Designing a minibinder for dynein light chain Tctex-type 3

The target is Tctex-type 3, a light chain of the dynein motor. Its site comprises a strand running through Ile65 to Val71, the adjoining sheet and a helix bearing Asn41, Val48 and Glu49. The starting 73-residue minibinder lays its first strand along the target's strand and its helix across the sheet.

Target sequence: MEEYHRHCDEVGFNADEAHNIVKECVDGVLGGEDYNQNNINQWTASIVEQSLTHLVKLGKAYKYIVTCAVVQRSAYGFHTASSCFWDTTSDGTCTVRWENRTMNCIVNVFAIAIVL

Starting binder: EKFDDSDVSFNFRLKDAKFNPRELEKVREIARSEFEQFERQGYYIASIVVYRRNGDGRYDLDININLFKREEQ

In silico complex, binder last:
């Protein structure tokens, strides 16, 4: 039995792998924190930087765009639908949604295949 | 300067800044799409901070956007 089940090098962008990378980054930055408007800029920058660093280390033939929003949970709520329309056959996308009692975090990864 | 009650921090980051013009158009469309969903819910842009780095012939582009929810009058 081969030791890898979902090998995106053969079929393209591995969204599950990217999801796990981003989730770990978000957990590391926001875990145990409550919403604080003085920190959200630092938090989003940290999440994006760490996510990009780990994605690039995969050594895949992609350029990455990462977006991160941290939004306070409130009585009037914030409703998000994925508004990503990036959908090509060679490119990939991944959305990570995270929340706790006081805030939501939404991270999108857009992978652009490097064409030779 | 401090803005009252920034409700959302949105960070938009590119790795490998040798993006061609077509790829940069895609970047602009992503940013527009993300902003429009906030604007539809009553947010507006309070500030935009743009960073550019050069590392060994490559550039990172980092855009930080702060959004406030429009207060009812």
């Amino acid at each position: 039995m081969e030791e890898y089940h979902r090998h995106c090098d053969e079929v393209g962008f591995n969204a599950d792998e990217a999801h796990n990378i981003v989730k770990e980054c978000v957990d590391g930055v926001l875990g145990g924190e409550d919403y604080n408007q003085n920190n959200i800029n630092q938090w989003t920058a940290s999440i994006v930087e760490q996510s990009l660093t780990h994605l690039v280390k995969l050594g895949k033939a992609y350029k990455y765009i990462v977006t991160c929003a941290v939004v306070q949970r409130s009585a009037y709520g914030f409703h998000t639908a994925s508004s990503c329309f990036w959908d090509t056959t060679s490119d990939g996308t991944c959305t990570v949604r995270w929340e706790n009692r006081t805030m939501n975090c939404i991270v999108n990864v857009f992978a652009i295949a490097i064409v030779l | 300067e401090k803005f009252d009650d920034s409700d959302v921090s949105f960070n938009f980051r590119l790795k490998d800044a040798k993006f061609n013009p077509r790829e940069l158009e895609k970047v602009r469309e992503i940013a527009r799409s993300e902003f429009e969903q906030f604007e539809r819910q009553g947010y507006y842009i309070a500030s935009i901070v743009v960073y550019r780095r050069n590392g060994d012939g490559r550039y990172d582009l980092d855009i930080n956007i702060n959004l406030f929810k429009r207060e009812e009058q």

All structures and outcomes here are computed predictions, unverified by experiment. Each candidate is compared with the parent, the best design so far, and substitutions are always in the binder.

1. Problem: What follows from changing serine 6 to aspartate, phenylalanine 10 to leucine, lysine 15 to glutamate and isoleucine 30 to glutamate? Solution: A large predicted loss, with no reliable pose. In the parent, these residues meet the target's Tyr35, Thr67, Leu52/Val56 and Trp86/Phe110, respectively. Charge against the aromatic rings may be costly, but no substitution is isolated.

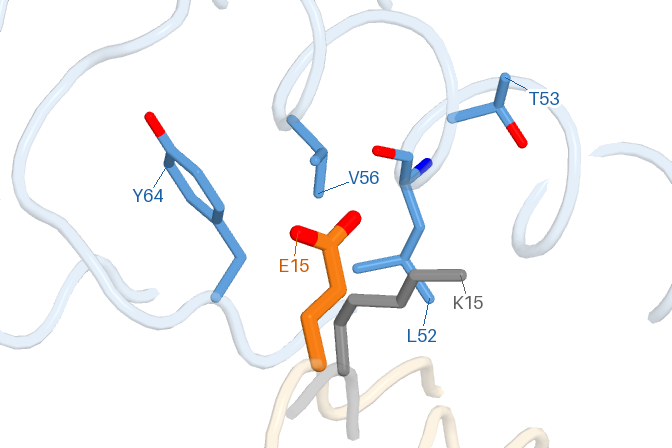
Lysine 15 to glutamate, overlaid on the parent's pose near target Leu52 and Val56, with the old side chain gray, the new orange and target residues blue. In every panel, a dashed line is a polar contact in that particular model; some don't hold up in repeat predictions, and the text doesn't count them.

2. Problem: Does arginine 13 to lysine, in the first strand, matter? Solution: Predicted binding is essentially unchanged, and the parent stays. Both long, positive side chains lie against target Val48 and Leu52 and form a salt bridge with Glu49.

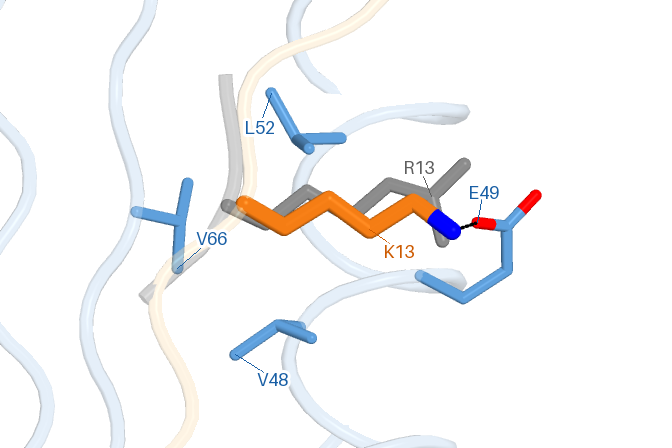
Arginine 13 to lysine, with target Val48, Glu49 and Leu52.

3. Problem: What about serine 6 to threonine, lysine 15 to arginine, lysine 26 to leucine and glutamate 34 to leucine? Solution: Computed binding holds level, so the parent remains. Bonds to target Tyr35, Asp91 and Asn108 disappear, while Arg15 bonds to target Thr53 and the helix's new leucines contact target Ile65, Ile112 and Thr67. These exchanges may cancel.

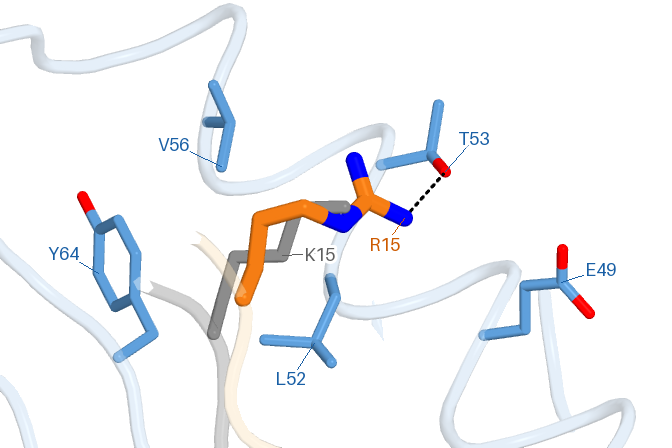
Lysine 15 to arginine, with target Leu52, Thr53 and Val56.

4. Problem: How do aspartate 7 to arginine, valine 8 to alanine, arginine 13 to lysine and aspartate 60 to serine fare? Solution: Predicted binding is stronger, making this the parent. Where Asp7 only grazed the target, Arg7 bonds to its Gln37 and pairs backbones with its Gln72, possibly securing the strand's end. Ala8 and Lys13 retain their partners and Ser60 makes no lasting contact, though credit belongs to the set.

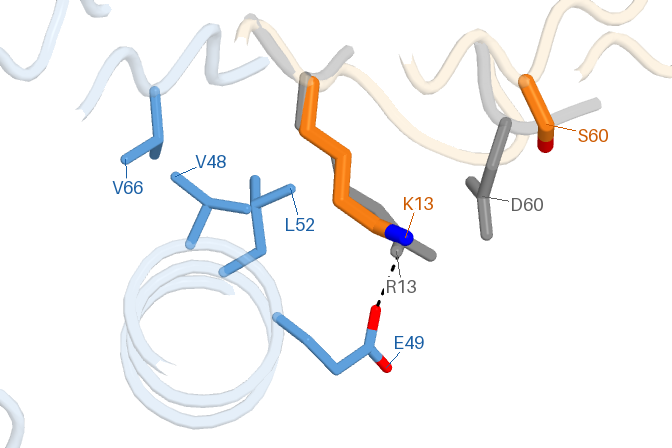
Arginine 13 to lysine and aspartate 60 to serine, with target Val48, Glu49 and Leu52.

5. Problem: What does asparagine 66 to serine do in the third strand? Solution: Computed binding goes down, and the candidate is dropped. Either residue hydrogen-bonds to target Asn41. The binder's Arg7 loses its bond to target Gln37, but the cause is uncertain.

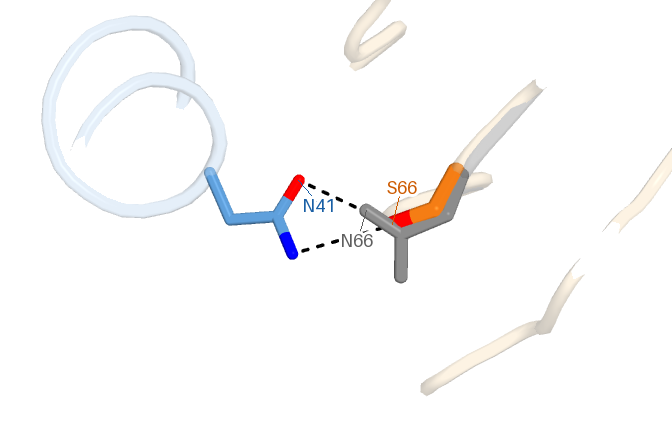
Asparagine 66 to serine, with target Asn41.

6. Problem: What results from asparagine 11 to glutamine with serine 33 to proline? Solution: Predicted binding is far weaker, and no dependable pose emerges. The parent's Asn11 sits against target Thr44 and Val48, while Ser33 has no stable contact. Glutamine might fit poorly, or proline might disrupt the binder's helix.

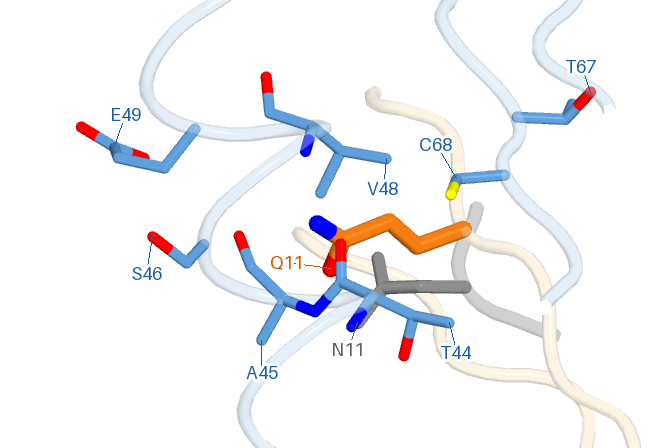
Asparagine 11 to glutamine, overlaid on the parent's pose near target Thr44, Val48 and Cys68.

7. Problem: How about phenylalanine 12 to methionine with glutamine 41 to asparagine? Solution: A large predicted gain makes this the parent. Met12 inherits the strand's contacts with target Ile65 and Thr67, while the helix's Asn41 keeps target Phe78 but releases His79. Flexible methionine may fit better, but the contacts neither explain the gain nor apportion it.

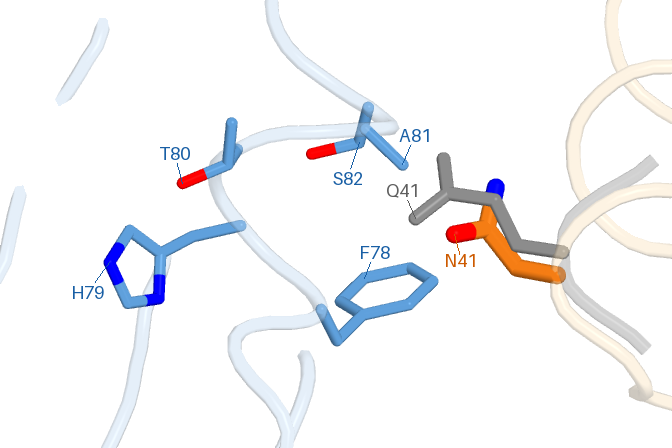
Glutamine 41 to asparagine, with target Phe78 and His79.

8. Problem: What happens with methionine 12 to leucine and isoleucine 30 to asparagine? Solution: Predicted binding is greatly reduced, with no trustworthy pose. The parent's Met12 covers target Ile65 and Thr67, and its Ile30 meets target Phe110. Polar asparagine may suit this greasy surface poorly, though branched leucine could also contribute.

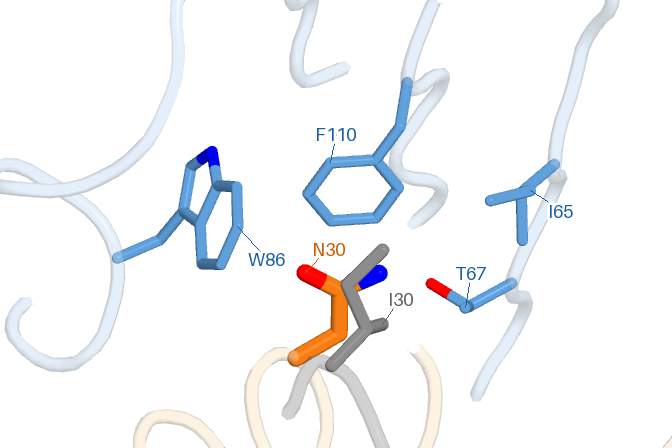
Isoleucine 30 to asparagine, overlaid on the parent's pose near target Trp86 and Phe110.

9. Problem: What comes of arginine 7 to aspartate, asparagine 11 to tryptophan, lysine 13 to arginine and asparagine 41 to glutamine? Solution: Computed binding falls sharply, leaving the pose unresolved. Three substitutions restore starting residues that allowed docking before. Suspicion therefore falls on bulky tryptophan beside target Thr44 and Val48, without proof.

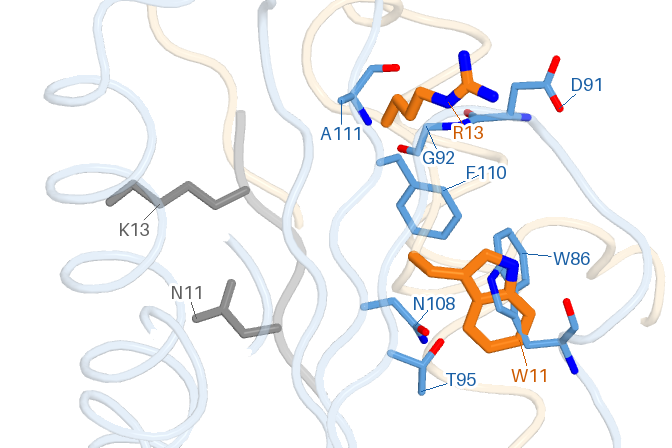
Asparagine 11 to tryptophan and lysine 13 to arginine, overlaid on the parent's pose, with target Trp86, Asn108 and Phe110.

10. Problem: How does serine 6 to proline fare at the first strand's start? Solution: It is predicted to diminish binding and is discarded. Serine only brushed target Gln72, whereas proline engages target Tyr35 and Gln37. The binder's Arg7 loses those same partners, so rigid proline may merely rearrange this end.

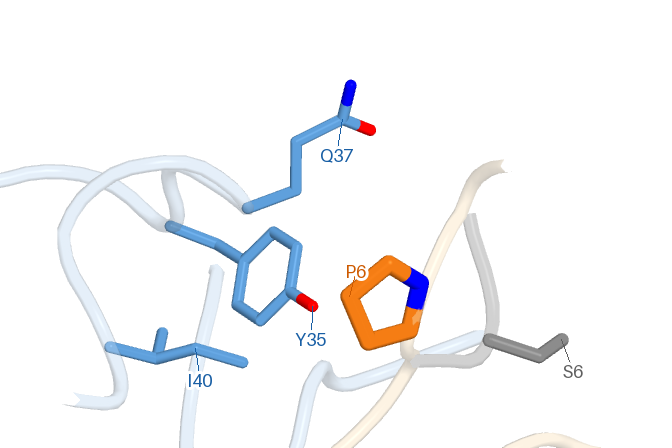
Serine 6 to proline, with the parent overlaid on the new pose near target Tyr35 and Gln37.

11. Problem: What follows aspartate 5 to asparagine, lysine 13 to isoleucine, isoleucine 30 to tyrosine and asparagine 64 to histidine? Solution: Predicted binding is much weaker. Asn5 remains peripheral, His64 bonds to target Asn41, and Tyr30 reaches target Ile65 as well as Phe110. Uncharged Ile13 forfeits the salt bridge to target Glu49, one possible cost.

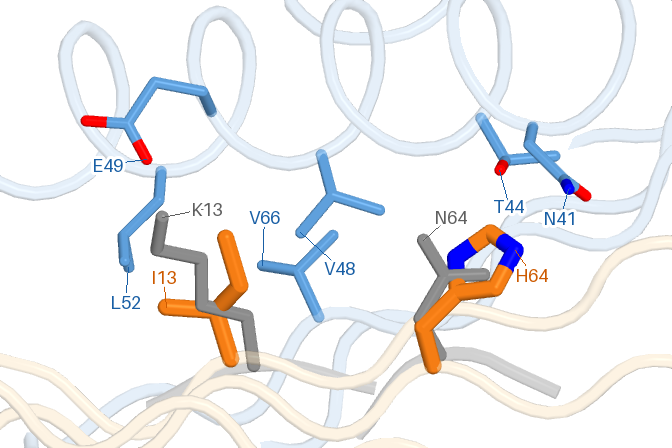
Lysine 13 to isoleucine and asparagine 64 to histidine, with target Asn41, Val48 and Glu49.

12. Problem: What does serine 9 to alanine do in the first strand? Solution: Predicted binding is about the same, and the parent stands. Hydrogen bonds to target Ile40, Asn41 and Thr44 vanish, but backbone pairing with Val70 and packing against Ile40 and Asn41 survive. The hydroxyl appears dispensable.

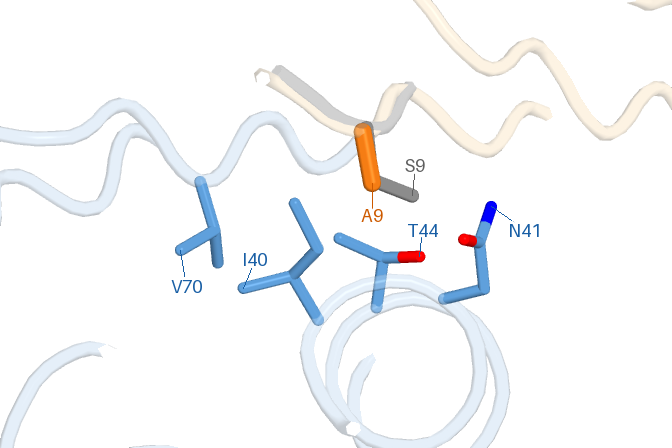
Serine 9 to alanine, with target Ile40, Asn41, Thr44 and Val70.

13. Problem: How do alanine 8 to leucine, asparagine 11 to threonine, lysine 13 to glycine and lysine 26 to serine fare? Solution: A predicted loss. Leu8, Thr11 and Ser26 add contacts with target Phe78, Ala45 and Trp86, respectively. Gly13, however, abandons target Val48, Glu49 and Leu52 and may loosen the strand, plausibly outweighing those additions.

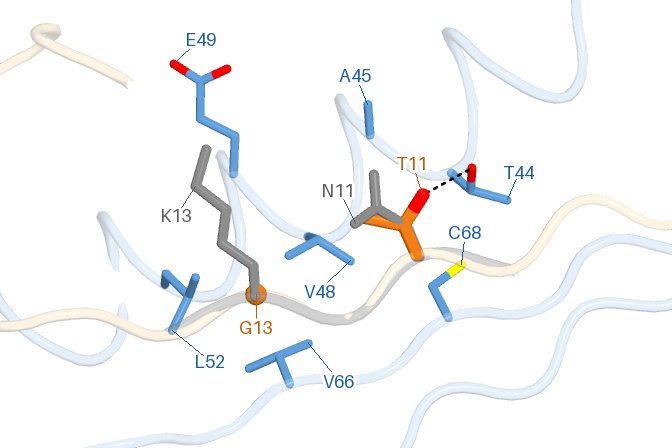
Asparagine 11 to threonine and lysine 13 to glycine, with target Thr44, Val48, Glu49 and Leu52.

14. Problem: What does isoleucine 30 to tyrosine do alone? Solution: Computed binding drops steeply, with no credible pose. The helix's isoleucine rested on target Phe110, where a larger, polar-tipped ring probably fits badly. This may also account for candidate 11.

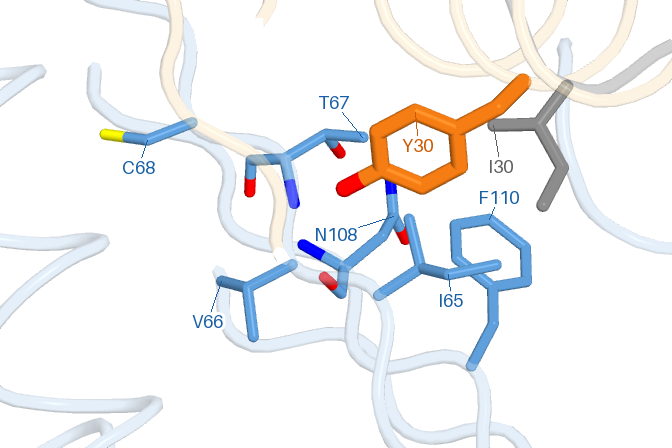
Isoleucine 30 to tyrosine, overlaid on the parent's pose near target Ile65, Thr67 and Phe110.

15. Problem: What about aspartate 5 to serine, phenylalanine 38 to aspartate, tyrosine 43 to tryptophan and glutamate 72 to methionine? Solution: A large predicted loss, without a settled pose. The parent's loop positions 5 and 72 hardly reach the target, but Phe38 covers target Ala69, Val71 and Phe78, and Tyr43 shares that last ring. Charging this nonpolar patch is a likely, though unisolated, cause.

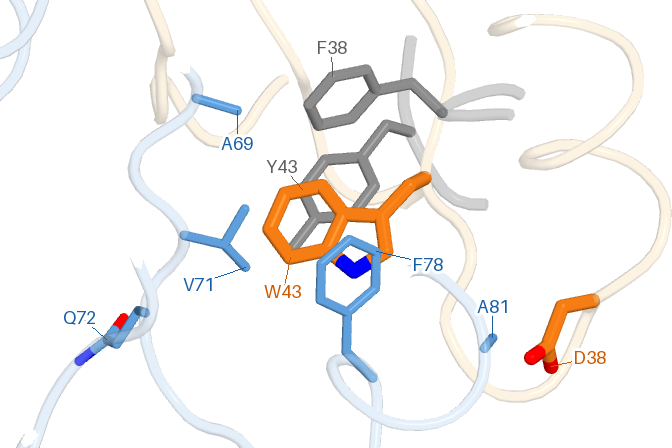
Phenylalanine 38 to aspartate and tyrosine 43 to tryptophan, overlaid on the parent's pose near target Ala69, Val71 and Phe78.

16. Problem: What does phenylalanine 19 to leucine do in the loop before the helix? Solution: Predicted binding is improved, and this becomes the parent. Leucine largely withdraws from target Lys63, while the binder's distant Arg7 trades its bond to target Tyr35 for bonds to Gln72. The local contacts offer no clear explanation.

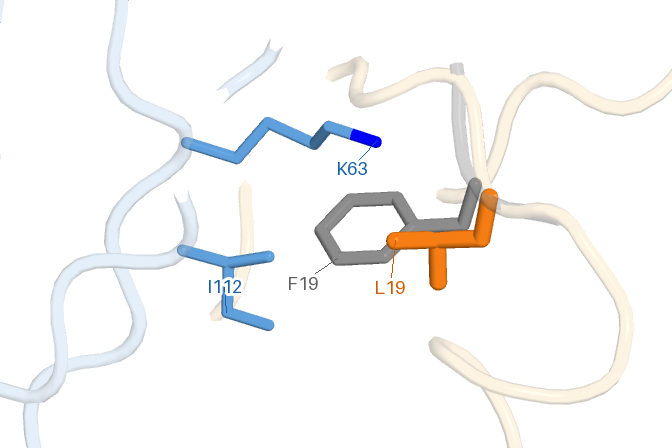
Phenylalanine 19 to leucine, with target Lys63 and Ile112.

17. Problem: How does lysine 69 to glutamate fare in the third strand? Solution: Predicted binding is greatly reduced, so the parent stays. Lysine had no lasting target contact, and glutamate only skims target Tyr76. Reversing the charge may disturb the binder itself, but the contacts leave this loss unexplained.

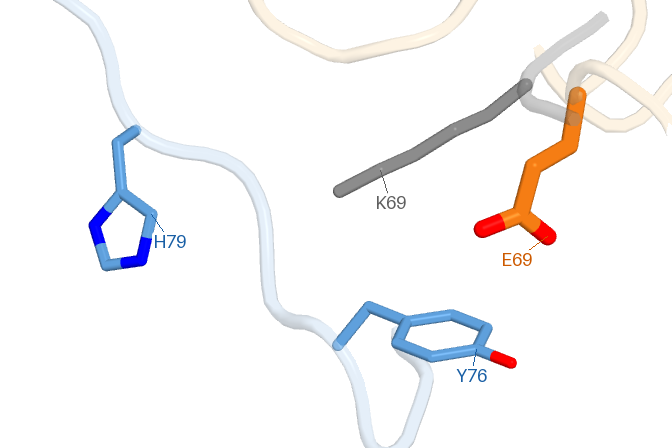
Lysine 69 to glutamate, with target Tyr76 and His79.

The best design is candidate 16, which also carries the substitutions of candidates 4 and 7. Its predicted binding is far stronger than the starting binder's, with a confidently modelled interface.

Final binder: EKFDDSRASFNMKLKDAKLNPRELEKVREIARSEFEQFERNGYYIASIVVYRRNGDGRYSLDININLFKREEQ

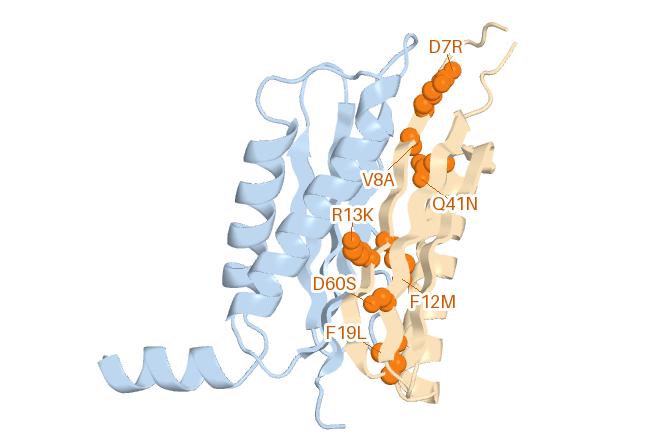
The final complex, with the target pale blue, the binder pale orange and side chains differing from the start as orange spheres.

The predictions favor a binder strand whose positions 7, 9, 11 and 13 pair backbones with target Gln72, Val70, Cys68 and Val66. They favor small serine or alanine at 9, asparagine at 11, and lysine or arginine at 13 to span target Val48 and Leu52 and meet Glu49. Arg7 and Met12 belong to improved combinations, though neither is tested alone. Across the target's sheet, the favored side chains are nonpolar: binder Met12 on Ile65 and Thr67, Ile30 on Phe110, and Phe38 on Ala69. Leucine is preferred to phenylalanine at binder position 19.

The predictions argue against Pro6, Tyr30, Ser66 and Glu69 in the binder. Less certainly, because they come in combinations, they discourage polar or charged residues at 30 and 38, bulk at 11 and loss of the positive charge at 13.